# Shaping a nanobody for a ribbon-helix-helix protein

The starting design is a 124-residue nanobody that sits against its target, a ribbon-helix-helix domain-containing protein from Candidatus Paracaedibacteraceae. Structures and binding effects alike are computed here, not measured.

Target sequence: MSGIVKKSVDLFGHQTSVSMEKEFWAALDIIAKKDKKSIRQIILDVDTKRLQEGSVYNLSGSLRVHILEYILSECGPDEKNWNSFEKKYDTIF

Starting nanobody: QVQLQESGGGLVQTGGSLRLSCKASGRSVSDYNLAWSRQAPGKQREFVASIMASEDTTYYSGSVKGRFTVSRDNAKETVYLQMNDLKPEDSAVYYCAADSPTDYDDLSGDQTYWGRGTQVTVSS

Predicted starting complex, target first:
């Protein structure tokens, strides 16, 4: 079964949509809880930055890149950090 | 729980300036991500600017970037929107909004607190 999920998002009156694989939605939920930010705030942050910087990616693509960069920064070269994230990710799925 | 009241709207000529204020009560503004949105007649509400609870990071829509500045004064429980170089297309009712960082799964904005709005009219 395809894991692509499209969700409608309200960014303070601006309606948009995000299409990401279910795994990316799960990762975003973890990031939101860890950083004490709502998913809408993370999406707003990414959307405003991509428009300000003239990114060639659409919002969904920019979010996937953001999630990847977040995970890489959390793992670093320390093998322990990477294994801890994998276990947390697996417990959600 | 937080109540928001906007003020400072009015009539201004093209090229002019206005400063909007949003006074908060019930909770500290420092606990919220705060935003300004606007709605012109017959149009949907649109995002204008925001200031984050952490680190005071600011974001602006492309249509206002470079002309508008959002700021926060926690001692006065107030958020400001400084609007410079105003244009007729900036005419709208401006709304202040407060969003809790801990409502992490609210995609629809149902938990967002809104003020009543203040009218800004820019004459050509």
């Amino acid at each position: 079964m395809s894991g692509i999920v499209k969700k409608s998002v309200d960014l303070f009156g601006h309606q948009t949509s995000v299409s990401m694989e279910k795994e990316f939605w799960a990762a975003l939920d973890i990031i939101a809880k860890k950083d004490k930010k709502s998913i809408r705030q993370i999406i707003l942050d990414v959307d405003t930055k991509r428009l300000q910087e003239g990114s060639v990616y659409n919002l969904s693509g920019s979010l996937r890149v953001h999630i990847l960069e977040y995970i890489l920064s959390e793992c670093g070269p320390d093998e322990k950090n990477w294994n801890s994230f994998e276990k947390k990710y697996d417990t959600i799925f | 729980q937080v109540q928001l009241q906007e003020s400072g709207g009015g009539l201004v000529q093209t090229g002019g300036s206005l400063r909007l204020s949003c006074k908060a009560s019930g909770r500290s503004v420092s606990d919220y991500n705060l935003a300004w949105s606007r709605q012109a007649p017959g149009k949907q509400r649109e995002f204008v600017a925001s200031i984050m609870a952490s680190e005071d990071t600011t974001y602006y829509s492309g249509s206002v970037k470079g002309r508008f500045t959002v700021s926060r004064d926690n001692a006065k429980e107030t958020v400001y929107l400084q609007m410079n170089d105003l244009k007729p297309e900036d005419s709208a009712v401006y709304y202040c909004a407060a969003d809790s960082p801990t409502d992490y799964d609210d995609l629809s904005g149902d938990q967002t607190y809104w003020g009543r709005g203040t009218q800004v009219t820019v004459s050509s």

Numbering is sequential along each chain, not by an antibody scheme. The nanobody's Ala35, Phe47, Ala97 and Trp114 gather around the target's Phe12, a loop residue. In CDR3, Asp99 and Asp106 form salt bridges with the target's helical Arg40, while Tyr104 and Leu107 make backbone hydrogen bonds to target Ile39 and Asp10, respectively.

Each design applies swaps to the parent sequence, the best nanobody so far.

## Design 1

Problem: What happens with A35L in CDR1 and S100T and Y104D in CDR3?

Solution: The set is computed to be unfavorable, and no reliable pose emerges. Leucine may crowd target Phe12, while aspartate lacks the ring that lay against target Lys33.

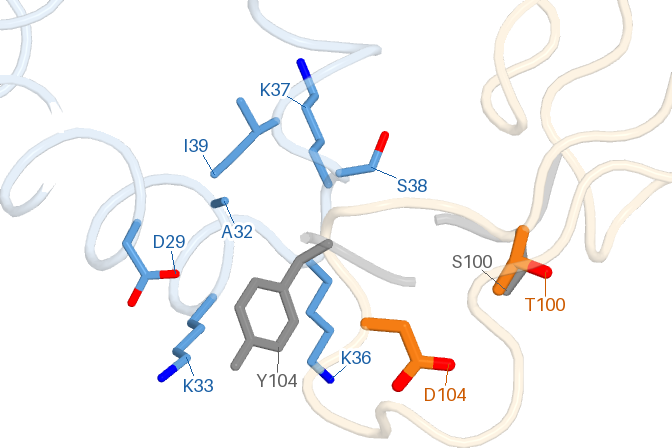
Y104D and S100T overlaid on the earlier pose near target Lys33, Ser38 and Ile39, with old side chains gray, new ones orange and target residues blue. Each close-up shows one of several predicted models, with close polar atoms joined by dashes; the text goes by what most predictions agree on, which may be fewer bonds.

## Design 2

Problem: How does CDR3 take D99W, D103E, D106V and L107R?

Solution: The computed effect is unfavorable. The binding mode becomes uncertain, plausibly because both acids that paired with target Arg40 are gone.

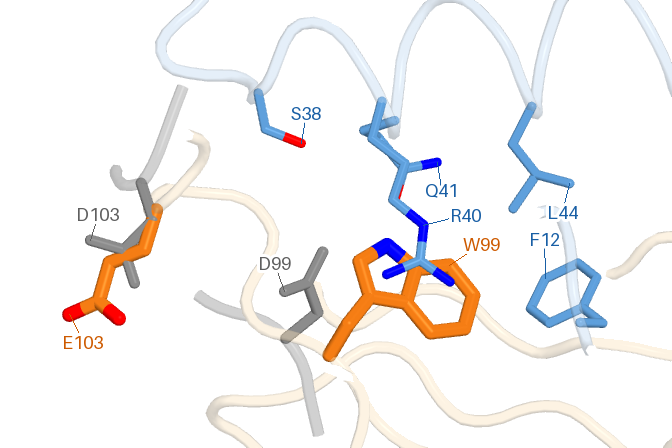
D99W and D103E near target Phe12, Ser38 and Arg40.

## Design 3

Problem: What do A97Y, Y104N and S108H do in CDR3?

Solution: Together they are computed to be unfavorable, leaving no dependable pose. Tyrosine may be too large where Ala97 met target Phe12, though no swap is isolated.

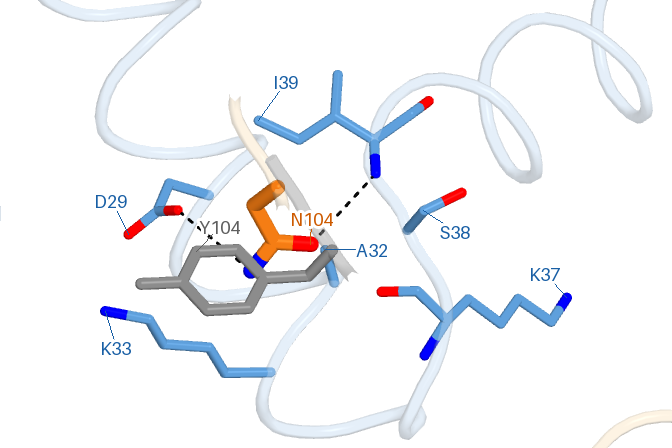
Y104N near target Lys33 and Ile39.

## Design 4

Problem: What comes of T112I alone, in CDR3?

Solution: This swap is computed to be favorable and enters the parent sequence. Threonine touched target Phe12 and hydrogen-bonded to Arg40. Isoleucine gives up that bond but rests against both, plus target Asp10, and nanobody Leu107 gains a backbone bond to Arg40. Nonpolar bulk seems to outweigh the hydroxyl.

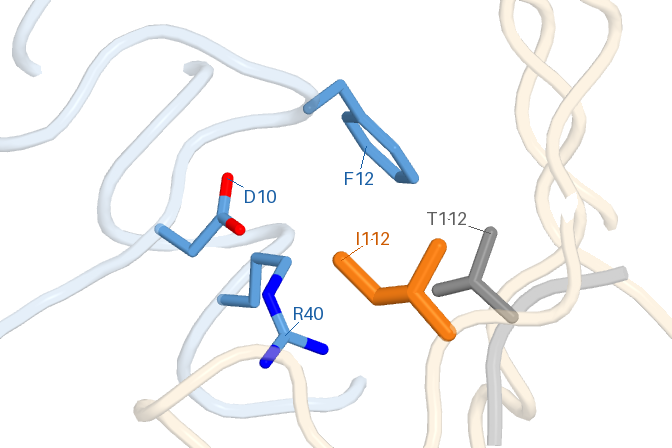
T112I with target Asp10, Phe12 and Arg40.

## Design 5

Problem: How does S54G in CDR2 fare alongside L107R in CDR3?

Solution: The pair is computed to be strongly unfavorable, with no convincing pose. Ser54 had no stable contact, whereas Leu107 nestled among target Val9, Trp25 and Ile39. That greasy patch, flanked by target Lys7 and Arg40, probably resists a positive charge.

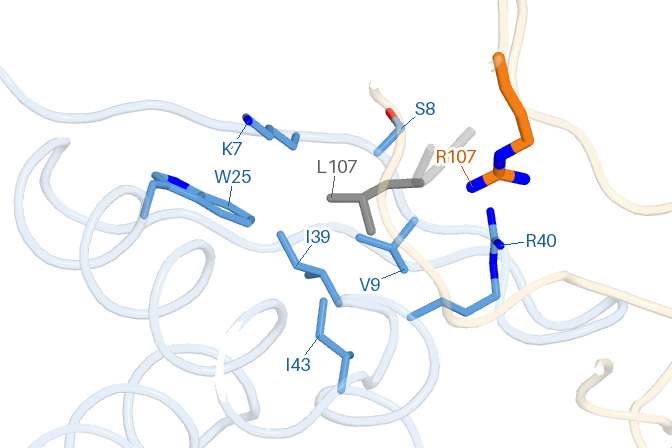
L107R overlaid on the earlier pose near target Val9, Trp25, Ile39 and Arg40.

## Design 6

Problem: What if S54G comes with P101T and I112V in CDR3?

Solution: The result is computed to be unfavorable. Positions 54 and 101 contribute little contact either way. Valine, one carbon shorter than isoleucine, loses target Phe12 and only grazes Asp10 and Arg40, suggesting that reach matters.

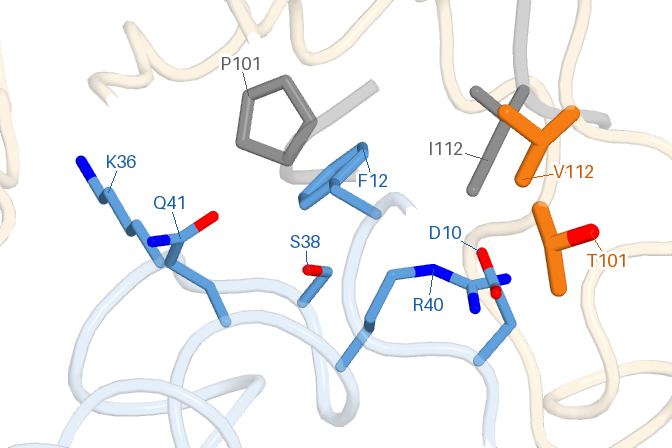
I112V and P101T near target Asp10, Phe12, Ser38 and Arg40.

## Design 7

Problem: Where do Y59R in CDR2 and S100T, D106V and S108N in CDR3 lead?

Solution: They are computed to be highly unfavorable, and the nanobody cannot be placed with confidence. Valine cannot keep Asp106's salt bridge to target Arg40, and arginine may fit poorly where Tyr59 met target Asp45.

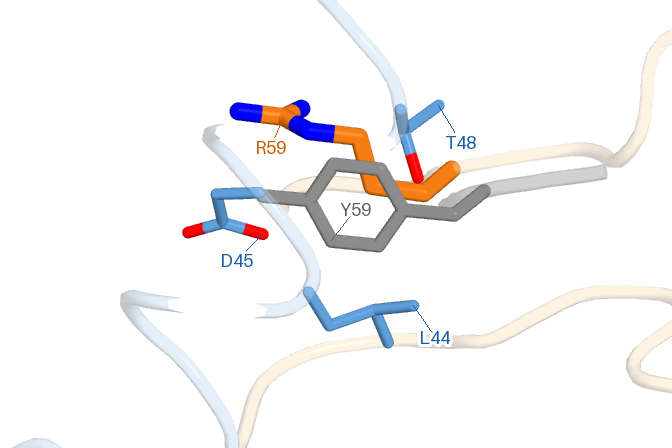
Y59R near target Leu44, Asp45 and Thr48.

## Design 8

Problem: How do Y104R and L107G affect CDR3?

Solution: The change is computed to be unfavorable. Both positions lose steady contact with the target. Glycine has no side chain to fill leucine's hydrophobic site, and arginine may be repelled by the target lysines that Tyr104 touched.

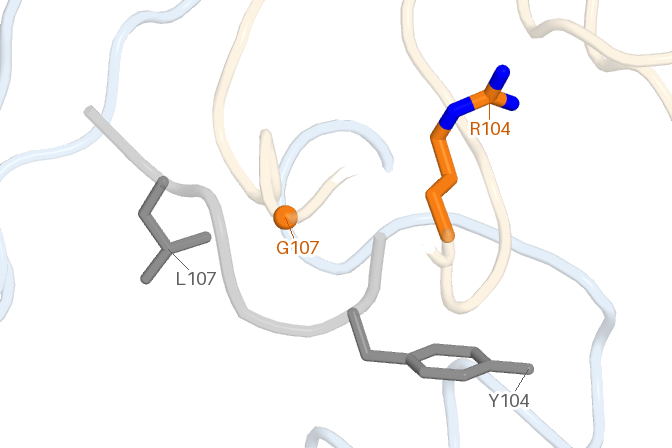
L107G and Y104R, with the old binder overlaid on the new pose and no target residue close enough to draw.

## Design 9

Problem: What follows from E55D and Y59S in CDR2?

Solution: These swaps are computed to be favorable, and both carry forward. Serine keeps tyrosine's hydrogen bond to target Asp45, so the ring appears dispensable. Position 55 still lacks steady contact, but nanobody Ser54 and Ser108 gain bonds to target Lys36 and Arg40, respectively.

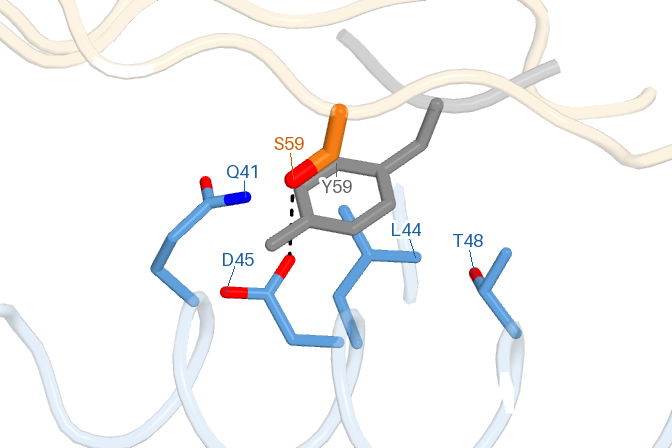
Y59S near target Gln41, Leu44 and Asp45.

## Design 10

Problem: What does Y104P do by itself?

Solution: It is computed to be sharply unfavorable. Proline retains target Ile39 but loses Asp29 and Lys33, and nanobody Ser108's bond to target Arg40 disappears. Proline's rigid backbone, with no amide hydrogen, may distort CDR3.

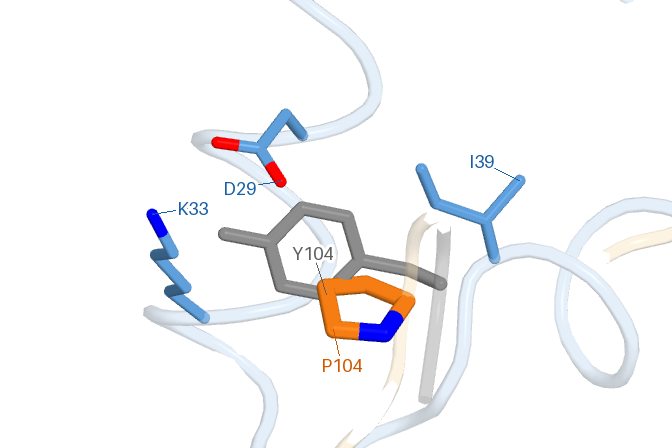
Y104P with target Asp29, Lys33 and Ile39.

## Design 11

Problem: How does S50R in CDR2 combine with I112G?

Solution: The computed outcome is strongly unfavorable, and the pose shifts. Position 50 trades a hydrogen bond to target Gln41 for new contacts, including a salt bridge to Asp47. Yet Gly112 loses isoleucine's packing and nanobody Phe47 leaves target Phe12, apparently a greater cost.

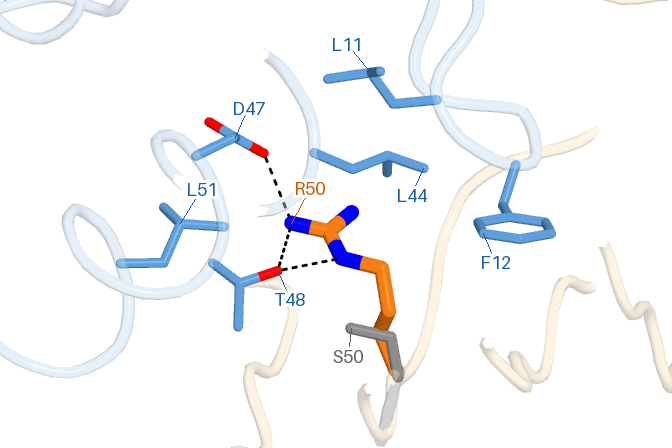
S50R near target Phe12, Leu44 and Asp47, with the old binder overlaid on the new pose.

## Design 12

Problem: What about S59R in CDR2 with S100G, Y104D and G109D in CDR3?

Solution: This design is computed to be very unfavorable and lacks a trustworthy pose. Arginine replaces the hydroxyl that bonded to target Asp45, and the new aspartates may be repelled by target Asp29 and Asp10.

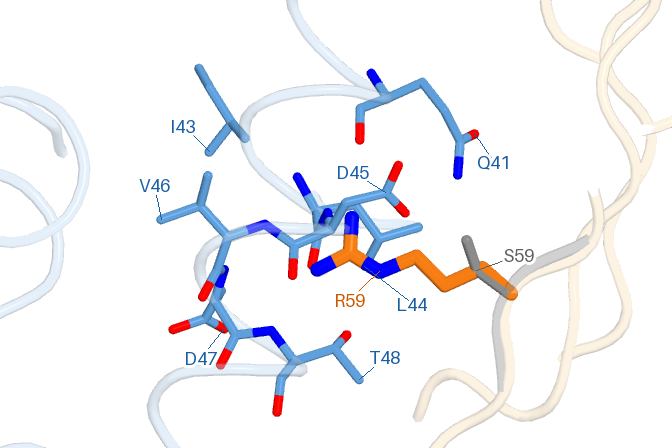
S59R overlaid on the earlier pose near target Gln41, Leu44 and Asp45.

## Design 13

Problem: What results from A35L, P101A and G109E?

Solution: The trio is computed to be strongly unfavorable, with no clear pose. Crowding at target Phe12 is again a suspect, as is placing glutamate near target Asp10.

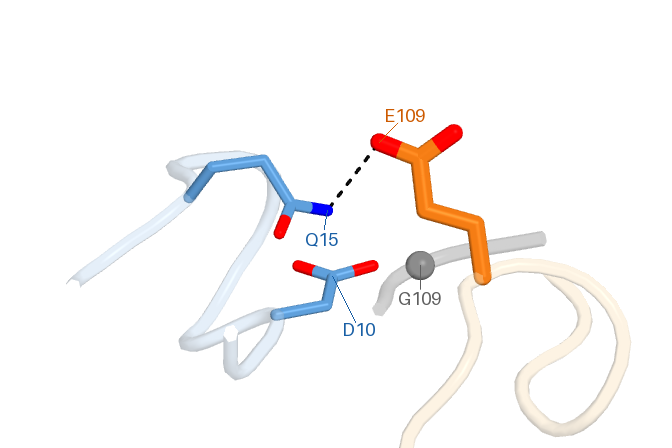
G109E near target Asp10 and Gln15.

## Design 14

Problem: How does G109R perform alone?

Solution: The swap is computed to be unfavorable. Glycine only brushed target Asp10, while arginine lies against it and forms a salt bridge. These contacts do not explain the decline.

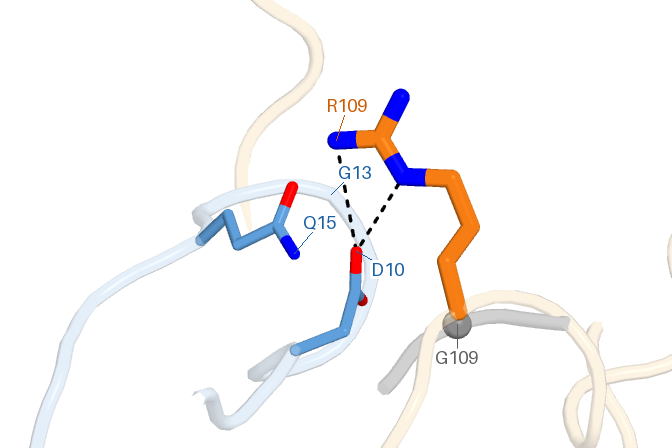
G109R with target Asp10, Gly13 and Gln15.

## Design 15

Problem: What if G109R is joined in CDR3 by D99E, D105H and Q111N?

Solution: The combination is computed to be favorable and becomes the parent sequence. The longer Glu99 keeps the salt bridge to target Arg40 and adds a hydrogen bond to Ser38. Arg109 now bonds to target Gln15, and framework Gln44 to target His14, while His105 and Asn111 touch only lightly. Arg109's value seems to depend on context, and no single swap can take the credit.

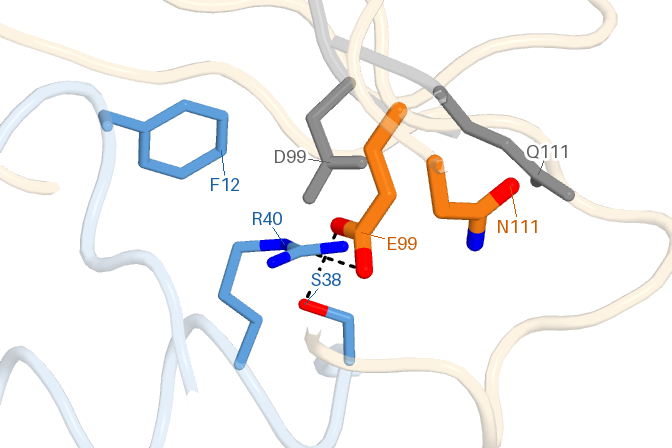
D99E and Q111N near target Phe12, Ser38 and Arg40.

## Design 16

Problem: How do V29I in CDR1 and P101L and Y104A in CDR3 work out?

Solution: All three carry forward, as the set is computed to be favorable. Positions 29 and 101 have no steady contact, and Tyr104 was by now only skimming the target. Nanobody His105, Thr57 and Ser59 gain contacts with target Lys7, Lys37 and Gln41, respectively, so the benefit may be indirect.

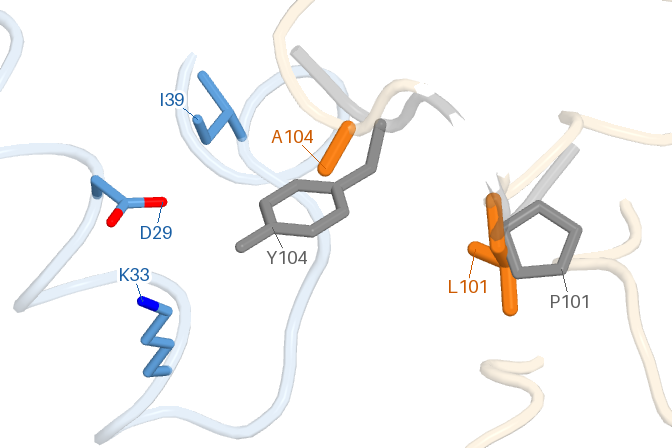
Y104A and P101L near target Asp29, Lys33 and Ile39.

## Design 17

Problem: What is the effect of E99M and S108T in CDR3?

Solution: It is computed to be strongly unfavorable, and the pose becomes unreliable. Methionine cannot replace glutamate's salt bridge to target Arg40, and branched threonine may disturb Ser108's backbone bonds to target Ser8 and Arg40.

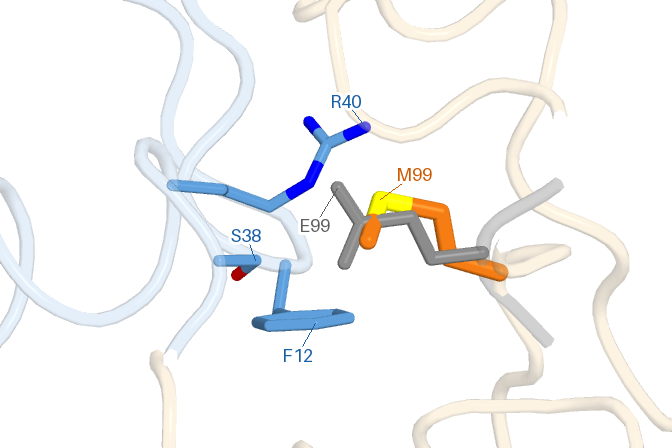
E99M near target Phe12, Ser38 and Arg40.

## What this target wants

Design 16 is the best overall, with a confidently modelled interface and far better predicted binding than the start.

Final nanobody: QVQLQESGGGLVQTGGSLRLSCKASGRSISDYNLAWSRQAPGKQREFVASIMASDDTTSYSGSVKGRFTVSRDNAKETVYLQMNDLKPEDSAVYYCAAESLTDAHDLSRDNIYWGRGTQVTVSS

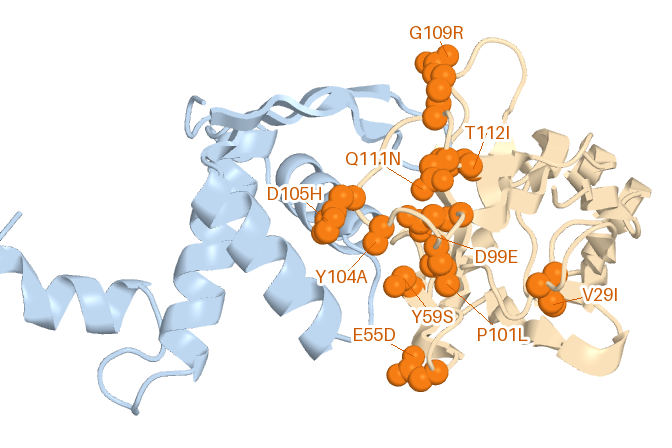
The final complex, target pale blue and nanobody pale orange, with side chains that differ from the start as orange spheres.

The predictions favor enclosing target Phe12 with the nanobody's small Ala35 and Ala97, aromatic Phe47 and Trp114, and isoleucine at 112. Around target Arg40, they favor acids at nanobody positions 99 and 106 and backbone bonds from 106 to 108. Leu107 suits the target's Val9, Trp25 and Ile39 patch, while small, polar serines at 50 and 59 suit the surface around target Gln41.

They disfavor proline at nanobody position 104, although alanine is tolerated there in the final setting. Designs that enlarge 35 or 97, shrink 112, remove the acid at 99 or 106, or put arginine at 50, 59 or 107 also fare worse, but these swaps come in groups, so individual blame is uncertain. An extra salt bridge alone does not ensure better predicted binding.